The target is a toxin-antitoxin system protein from Eubacteriales.

Target sequence: MSISKEKFDEIKSRYSTLLILEADPIEALNFVHDLLYAEADAIKENEPYATVSIKRLESAAYEVFALGHEVEDLI

Starting antibody Fv, numbered sequentially along each chain: VH: QVQLQESGPGLVKPSETLSLTCAVSGYSISRLYGLGWIRQPPGKGLEWIGSILGGRYTNYNPSLKSRVTISVDTSKNQFSLKLSSVTAADTAVYYCAGKELKEDYIENWGQGTLVTVSS VL: QSVLTQPPSVSAAPGQKVTISCSGSSSNIGDNDVSWYQQLPGTAPKKLIYDNSNRPSGIPDRFSGSKSGTSATLGITGLQTGDEADYYCGTYGTFSELVFGGGTKLEIK

Computed backbone of the complex, before any changes:
Amino acid sequence: MSISKEKFDEIKSRYSTLLILEADPIEALNFVHDLLYAEADAIKENEPYATVSIKRLESAAYEVFALGHEVEDLI
Amino acid sequence: QVQLQESGPGLVKPSETLSLTCAVSGYSISRLYGLGWIRQPPGKGLEWIGSILGGRYTNYNPSLKSRVTISVDTSKNQFSLKLSSVTAADTAVYYCAGKELKEDYIENWGQGTLVTVSS
Amino acid sequence: QSVLTQPPSVSAAPGQKVTISCSGSSSNIGDNDVSWYQQLPGTAPKKLIYDNSNRPSGIPDRFSGSKSGTSATLGITGLQTGDEADYYCGTYGTFSELVFGGGTKLEIK
């Protein structure tokens, strides 16, 4: 099962500026990072045997964090 | 070279909040993916308290979760631990640690600070 | 409470070899990389081994690590009196939970 609407709305509210059209690319990556962990948490709660899927989401979150620093270094 | 240093009161009264700060020098805290707190009661083993990943995702030891808050202040290059409602069982040396980003997995620990919970 | 099991102590003479075991489960050691830490008396822990078998810069090659199934092993050869310390295995769980073994005291006789 995917994350709940309540959890999605909670995370989305942290990044409300993304809805204003001049989103900071670092903030967009932070939003994706938080969503990846929220989805991993939801899978762990509902499908604990899906270890590979959980680890892929965690690895993606790490890569999003690393990408944010590559982007930041270019600016 | 990266250095971490714990600071805070060495004596805390029962039922109060233990509050510690870890100052990071020689490196930007924003480039450390994992920031964590570990404690060690005198003469005992290491116990992980919690970590904050990417400066935003927290994961806490289930046995402490209801009493623990970890936060990051990137403008001060610091992160902190708050542990509420302490008892004598919370007396320990408290360590902060940081795990570096990328393949070069450098994990740096502070020197540790003893916090005693006593009346 | 430790989910990673280590022997409480091991001992050996200078120059000898010891191994320290760390037993876990599929969800910790099986699925995750293992690190080893040395804690000399009165000091903070120091990482000896990361990613199961890699040594950080400055760690001599007489320290080695391996992992098989749900168990990990730290090997120390050419024991010196300065190796007398507590040794901990550690592994990350699914969300970078740091799980430590109970620790092993190495005594040099």

All structures and binding effects described here are model predictions, not experimental findings.

## Variant 1

What happens when heavy-chain Y57I is paired with light-chain G93P?

Result: The variant is predicted to bind better and becomes the parent sequence. In CDR-H2, Ile57 keeps the packing that Tyr57 made against target Tyr37 but gives up its hydrogen bond to target Asp41, which therefore seems dispensable. Light-chain position 93 has no stable target contact before or after. Proline may stiffen CDR-L3, but neither substitution can be credited alone.

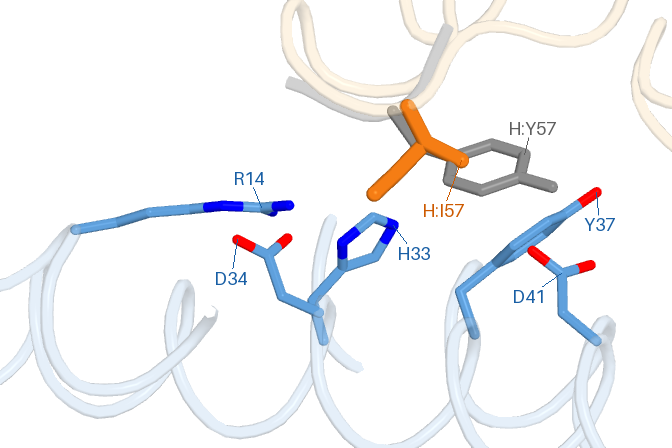
Heavy-chain Y57I near target Tyr37 and Asp41, with the old side chain gray, the new one orange and target residues blue. Only one of the repeated predictions is pictured each time, with dashes for its possible hydrogen bonds; some don't hold up in repeat predictions, and the text doesn't count them.

## Variant 2

How does heavy-chain L101P in CDR-H3 fare?

Result: Computed binding is essentially unchanged, and the parent sequence stays. Leu101 makes a backbone hydrogen bond to target Tyr62 and packs against Phe65, Ala66 and His69, whereas proline only grazes Tyr62. The contacts do not explain why this loss costs so little.

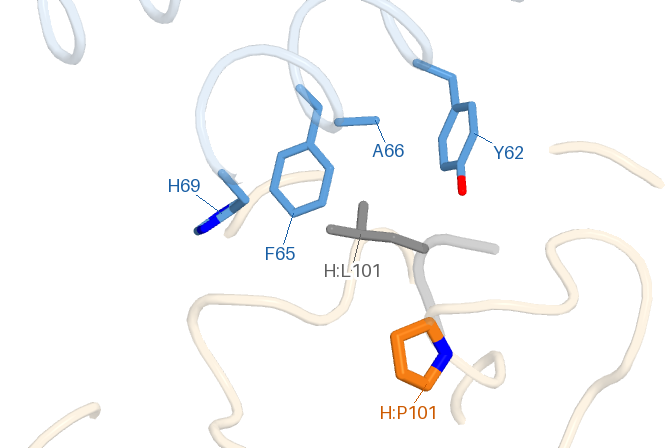
Heavy-chain L101P with target Tyr62, Phe65, Ala66 and His69.

## Variant 3

What do heavy-chain R31V and R56Y do together?

Result: Computed binding goes down sharply, and the pair is discarded. In the parent sequence, Arg31 of CDR-H1 rests on target His69 and forms a salt bridge with Asp73. Arg56 of CDR-H2 pairs with target Asp34 and hydrogen-bonds to Tyr15 and His33. Removing both positive charges may be too costly on this acidic surface, but the variant cannot be placed reliably and the effects cannot be separated.

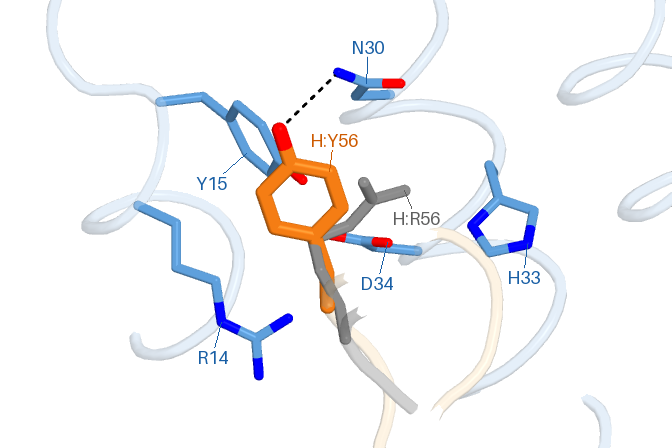
Heavy-chain R56Y with target Tyr15, Asn30, His33 and Asp34.

## Variant 4

What follows from heavy-chain Y33L and L53T?

Result: By the model, this variant is far less likely to bind, so it is dropped. Tyr33 in CDR-H1 hydrogen-bonds to target His33 and packs against His33, Tyr62 and Phe65, while Leu53 in CDR-H2 lies on target Tyr37. Leucine lacks tyrosine's ring and hydroxyl, and threonine offers less nonpolar surface than leucine. No dependable pose emerges, and either change could be responsible.

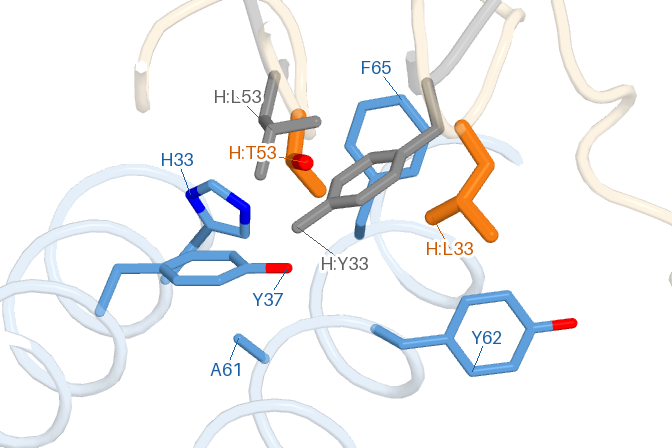
Heavy-chain Y33L and L53T with target His33, Tyr37, Tyr62 and Phe65.

## Variant 5

How do heavy-chain S30V, Y33T and L101I perform with light-chain S96N?

Result: The variant underperforms badly in silico and is set aside. In the parent sequence, the heavy-chain Ser30 backbone hydrogen-bonds to target His69, Leu101 lies against Phe65, and light-chain Ser96 only brushes target Tyr37 and Glu58. Threonine is probably too short to fill Tyr33's place among the target's rings, though four substitutions and an uncertain pose leave the cause open.

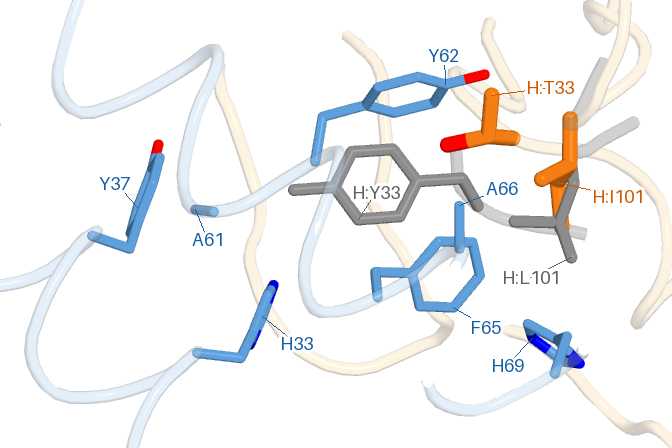
Heavy-chain L101I and Y33T with target His33, Tyr62, Phe65 and His69.

## Variant 6

What is the effect of heavy-chain L53H, R56G, L101G and D104S?

Result: The set is expected to reduce affinity and is not kept. The glycines remove side chains that meet target Asp34 and Phe65, and may loosen their loops. Histidine puts a more polar group where Leu53 meets target Tyr37, while Asp104 has no lasting contact to lose. Without a reliable pose, these explanations remain tentative.

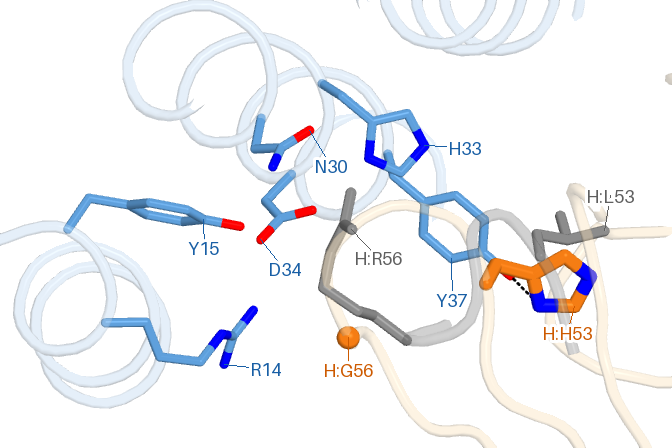
Heavy-chain R56G and L53H with target His33, Asp34 and Tyr37.

## Variant 7

How does heavy-chain Y33D fare alongside R56Y?

Result: The variant is predicted to bind much worse, and the parent sequence stays. Aspartate brings a short, charged side chain to where Tyr33 packs against target His33, Tyr62 and Phe65, and R56Y removes the salt bridge to target Asp34. The pose is unresolved, but the recurring losses when Tyr33 changes suggest that its ring matters.

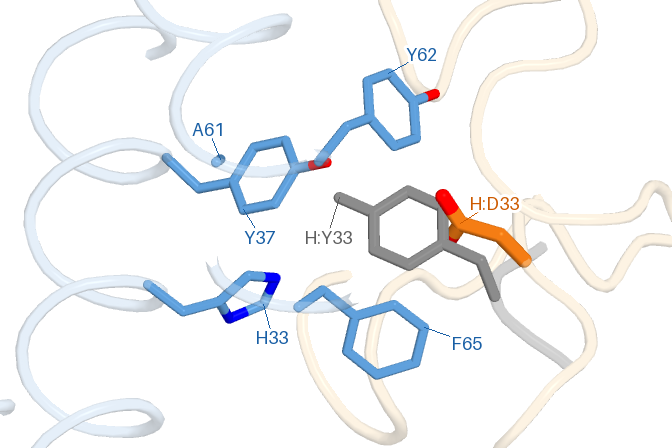
Heavy-chain Y33D with target His33, Tyr62 and Phe65.

## Variant 8

What comes of heavy-chain L32E, G54Y and K102R with light-chain P93R?

Result: Computed binding drops steeply, and none is retained. The original residues contribute little direct contact: Leu32 and Gly54 skim target Phe65, Lys102 skims target Tyr62, and Pro93 has no stable partner. Crowding by Tyr54 or a new charge beside Phe65 could be at fault, but no trustworthy pose is available to tell.

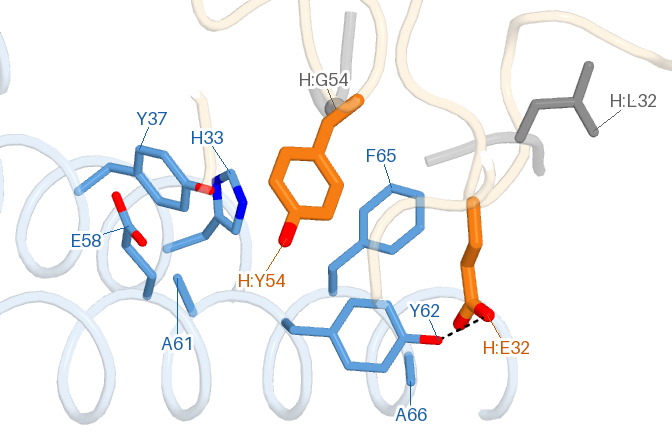
Heavy-chain G54Y and L32E near target Tyr62 and Phe65.

## Variant 9

What about heavy-chain Y33R with light-chain P93I?

Result: The pair is expected to reduce affinity greatly and is dropped. Arginine can stack on rings, but it is charged and flexible and may not reproduce Tyr33's fit against target His33, Tyr62 and Phe65. Replacing Pro93 could also alter CDR-L3, and the model finds no convincing pose.

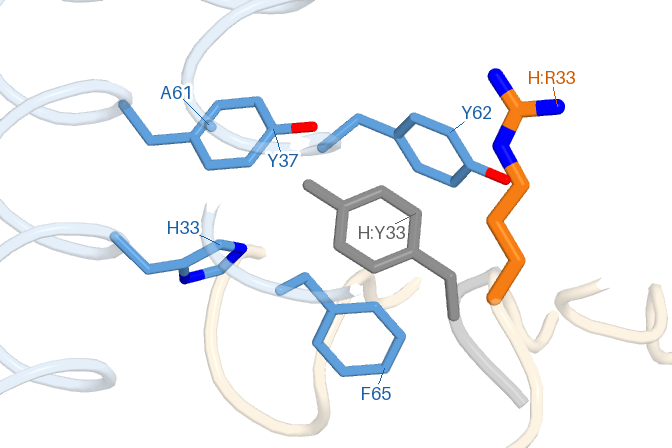
Heavy-chain Y33R with target His33, Tyr62 and Phe65.

## Variant 10

What does heavy-chain I57V do on its own?

Result: The variant performs about equally in silico, so Ile57 stays. Valine packs against target Tyr37 as isoleucine does, suggesting that isoleucine's extra carbon adds little.

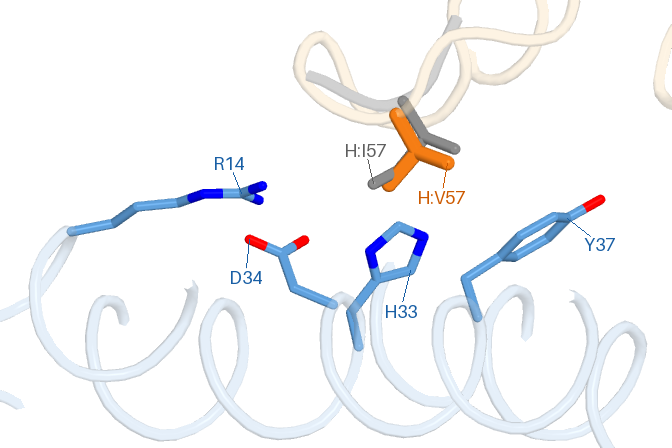
Heavy-chain I57V beside target Tyr37.

## Variant 11

How do heavy-chain L32Q, G54S and L101P combine with light-chain S27Y?

Result: Computed binding goes up, and all four enter the parent sequence. Heavy-chain Ser54 packs against target Phe65, which glycine only skimmed, while Gln32 remains marginal. Pro101 rests on target Tyr62 in place of leucine's wider contacts. In CDR-L1, Tyr27 reaches target Thr51, where serine had no stable contact.

The unchanged heavy-chain Lys102 now packs on target Tyr62 and forms a salt bridge with Glu63, and heavy-chain Asp104 pairs with target Lys55. Proline alone was neutral, so the gain probably depends on its companions or on the combination.

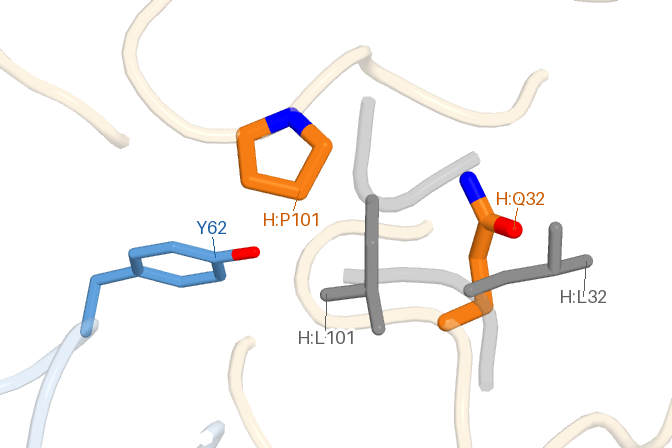
Heavy-chain L101P and L32Q with target Tyr62, the old binder overlaid on the new pose.

## Variant 12

What changes with light-chain D31E and N32R?

Result: The variant is predicted to bind about as well and is not adopted. In CDR-L1, the hydrogen bonds from Asp31 to target Thr51 and from Asn32 to target Lys55 give way to packing on Thr51. Heavy-chain Pro101 and Lys102 lose their hold on target Tyr62, and the Glu63 salt bridge goes. New contacts with target Asp34, Tyr37 and Tyr49 may compensate.

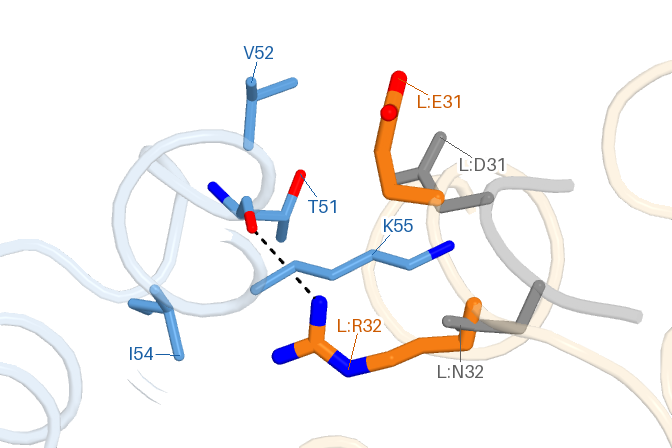
Light-chain D31E and N32R with target Thr51 and Lys55.

## Variant 13

How do heavy-chain S30R and D104E compare with the parent sequence?

Result: Computed binding holds level, and the parent sequence stays. Arg30 keeps the backbone hydrogen bond to target His69 and adds a salt bridge to Glu72, while Glu104 preserves the pairing with target Lys55. The added bridge may yield little because both charges already interact well with water.

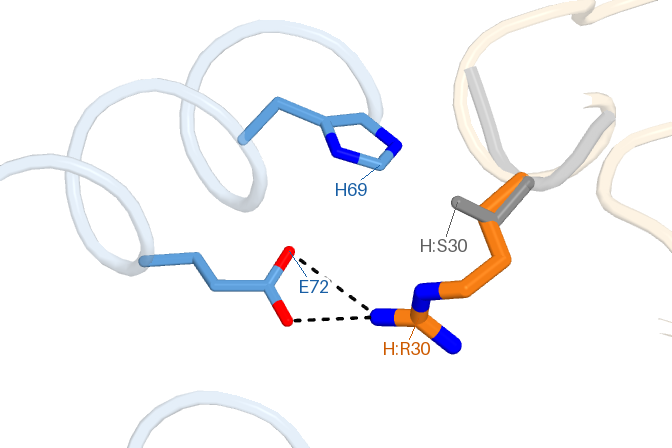
Heavy-chain S30R with target His69 and Glu72.

## Variant 14

What does heavy-chain R56Y do alone in the current parent sequence?

Result: The variant outperforms in silico and becomes the parent sequence. Arg56 forms a salt bridge with target Asp34, packs on Asn30 and hydrogen-bonds to Tyr15 and His33. Tyrosine instead packs against Asp34 and hydrogen-bonds to it and to His33, while light-chain Tyr27 gains contact with target Tyr49. A rigid ring with a polar tip may suit this spot better. The predicted losses in variants 3 and 7 therefore probably reflect the accompanying substitutions or the earlier background.

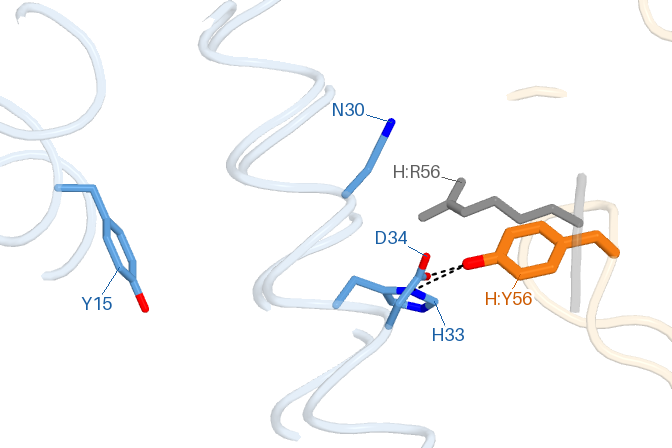
Heavy-chain R56Y with target Tyr15, Asn30, His33 and Asp34.

## Variant 15

What is the outcome of heavy-chain I57F with light-chain D31S?

Result: The pair is expected to enhance affinity and is carried forward. Ile57 packs only on target Tyr37, whereas phenylalanine spreads across His33, Asp34, Tyr37 and Ala38 of that helix. Heavy-chain Tyr56 loses its hydrogen bonds to target His33 and Asp34, and heavy-chain Arg31 gains a salt bridge to target Glu72. Light-chain Ser31 gives up aspartate's hydrogen bond to target Thr51 and its packing on Val52.

The broader packing is a plausible cause, though I57F is not isolated. The original Tyr57 also had a ring, so aromaticity alone seems insufficient; its hydroxyl or surroundings may have favored another placement.

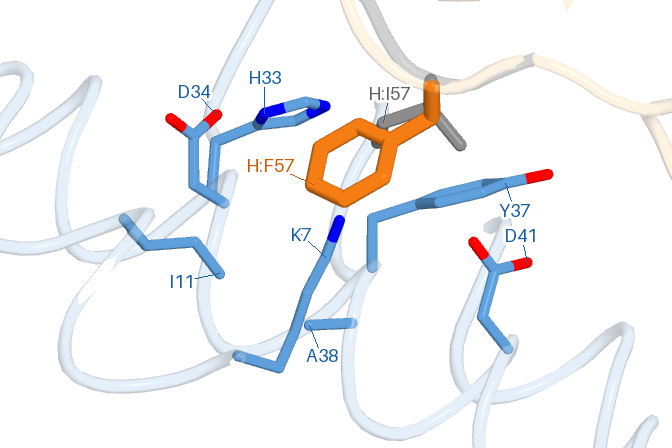
Heavy-chain I57F with target His33, Asp34, Tyr37 and Ala38, the old binder overlaid on the new pose.

## Variant 16

How does heavy-chain F57R perform with light-chain T94V?

Result: The variant is much less likely to bind, by the model, and is discarded. Arg57 keeps target Tyr37 and forms a salt bridge with Asp41 but abandons the rest of phenylalanine's patch. Heavy-chain Tyr33 also loses target His33, which now hydrogen-bonds to heavy-chain Ser54. In CDR-L3, Val94 retains target Ile54 and trades Lys44 for Thr51. The lost packing around His33 is the likelier cause.

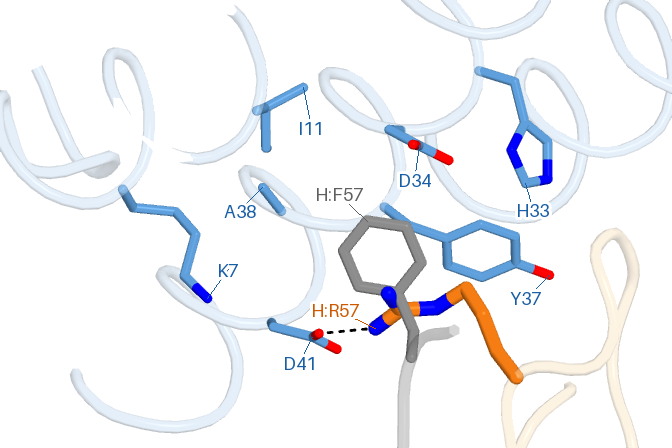
Heavy-chain F57R with target His33, Tyr37, Ala38 and Asp41.

## Variant 17

What results from heavy-chain S30V and light-chain N32L?

Result: Computed binding falls a long way, and the parent sequence stays. Val30 lacks serine's backbone hydrogen bond to target His69, perhaps because its branching shifts the loop. Leu32 packs on target Lys55 but cannot accept a side-chain hydrogen bond as asparagine does. Heavy-chain Phe57 also loses target Ala38, and heavy-chain Lys102 loses target Glu63. Since variant 12 tolerated losing the Lys55 bond, that loss alone is an unlikely explanation.

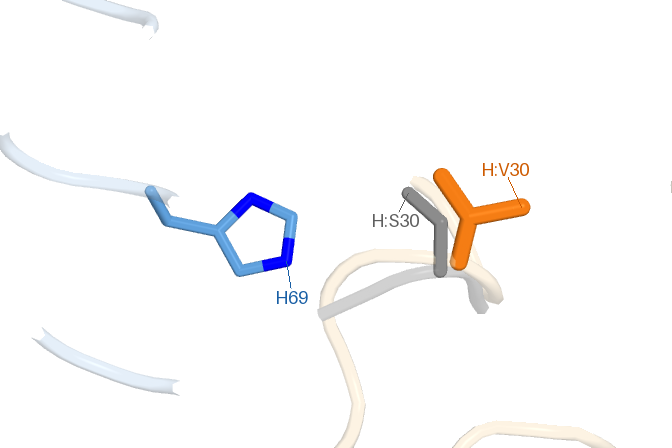
Heavy-chain S30V beside target His69.

## Variant 18

What does heavy-chain F57R do by itself?

Result: It is predicted to bind far worse and is not kept, so the drop in variant 16 does not require T94V. Arginine again reaches target Asp41 at the expense of packing on His33, Asp34 and Ala38. Heavy-chain Tyr33 loses target His33, and heavy-chain Arg31 loses target Glu72. The new salt bridge apparently cannot repay this disruption.

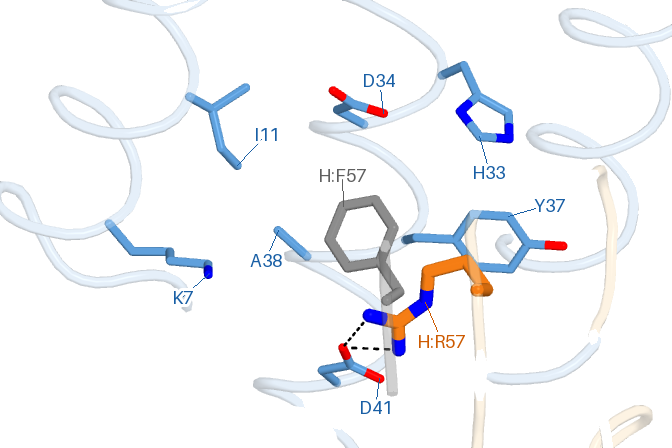
Heavy-chain F57R with target His33, Asp34, Tyr37 and Asp41.

## What the predictions favor

Variant 15 is the best design overall, predicted to bind far better than the start and with a confidently modelled interface. It carries heavy-chain L32Q, G54S, R56Y, Y57F and L101P, and light-chain S27Y, D31S and G93P.

Final sequence: VH: QVQLQESGPGLVKPSETLSLTCAVSGYSISRQYGLGWIRQPPGKGLEWIGSILSGYFTNYNPSLKSRVTISVDTSKNQFSLKLSSVTAADTAVYYCAGKEPKEDYIENWGQGTLVTVSS VL: QSVLTQPPSVSAAPGQKVTISCSGSSYNIGSNDVSWYQQLPGTAPKKLIYDNSNRPSGIPDRFSGSKSGTSATLGITGLQTGDEADYYCGTYPTFSELVFGGGTKLEIK

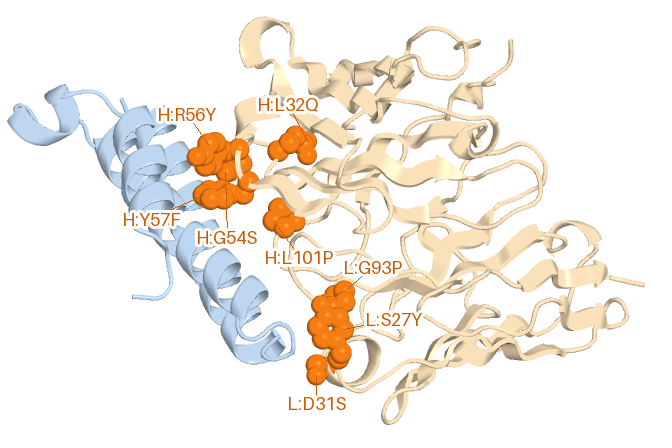
The final complex, with the target pale blue, the binder pale orange and side chains that differ from the start as orange spheres.

The predictions favor close packing on the target's aromatic helical surface. Heavy-chain position 57 does best with phenylalanine across target His33 to Ala38, with Leu53 also on Tyr37. Heavy-chain Tyr33 supplies a ring and hydroxyl for target His33 and packs on Tyr62 and Phe65, supported by the compact Ser54 and Pro101. Tyrosine suits heavy-chain position 56, where it finally hydrogen-bonds to target Glu10 and lies against Arg14.

Polar and charged residues surround this core. Heavy-chain Ser30 holds target His69 through its backbone, Arg31 pairs with target Glu72 and Asp73, Lys102 with Glu63, and Asp104 with Lys55. On the light chain, Tyr27 covers target Tyr49 and Thr51, Asn32 hydrogen-bonds to Lys55, and Thr94 and Phe95 pack near Ile54 and Glu58.

The predictions argue most directly against arginine at heavy-chain position 57. They also disfavor replacing heavy-chain Tyr33 or introducing heavy-chain Val30, although those substitutions appear only in combinations. An extra salt bridge is not in itself expected to enhance affinity, especially when it displaces aromatic packing.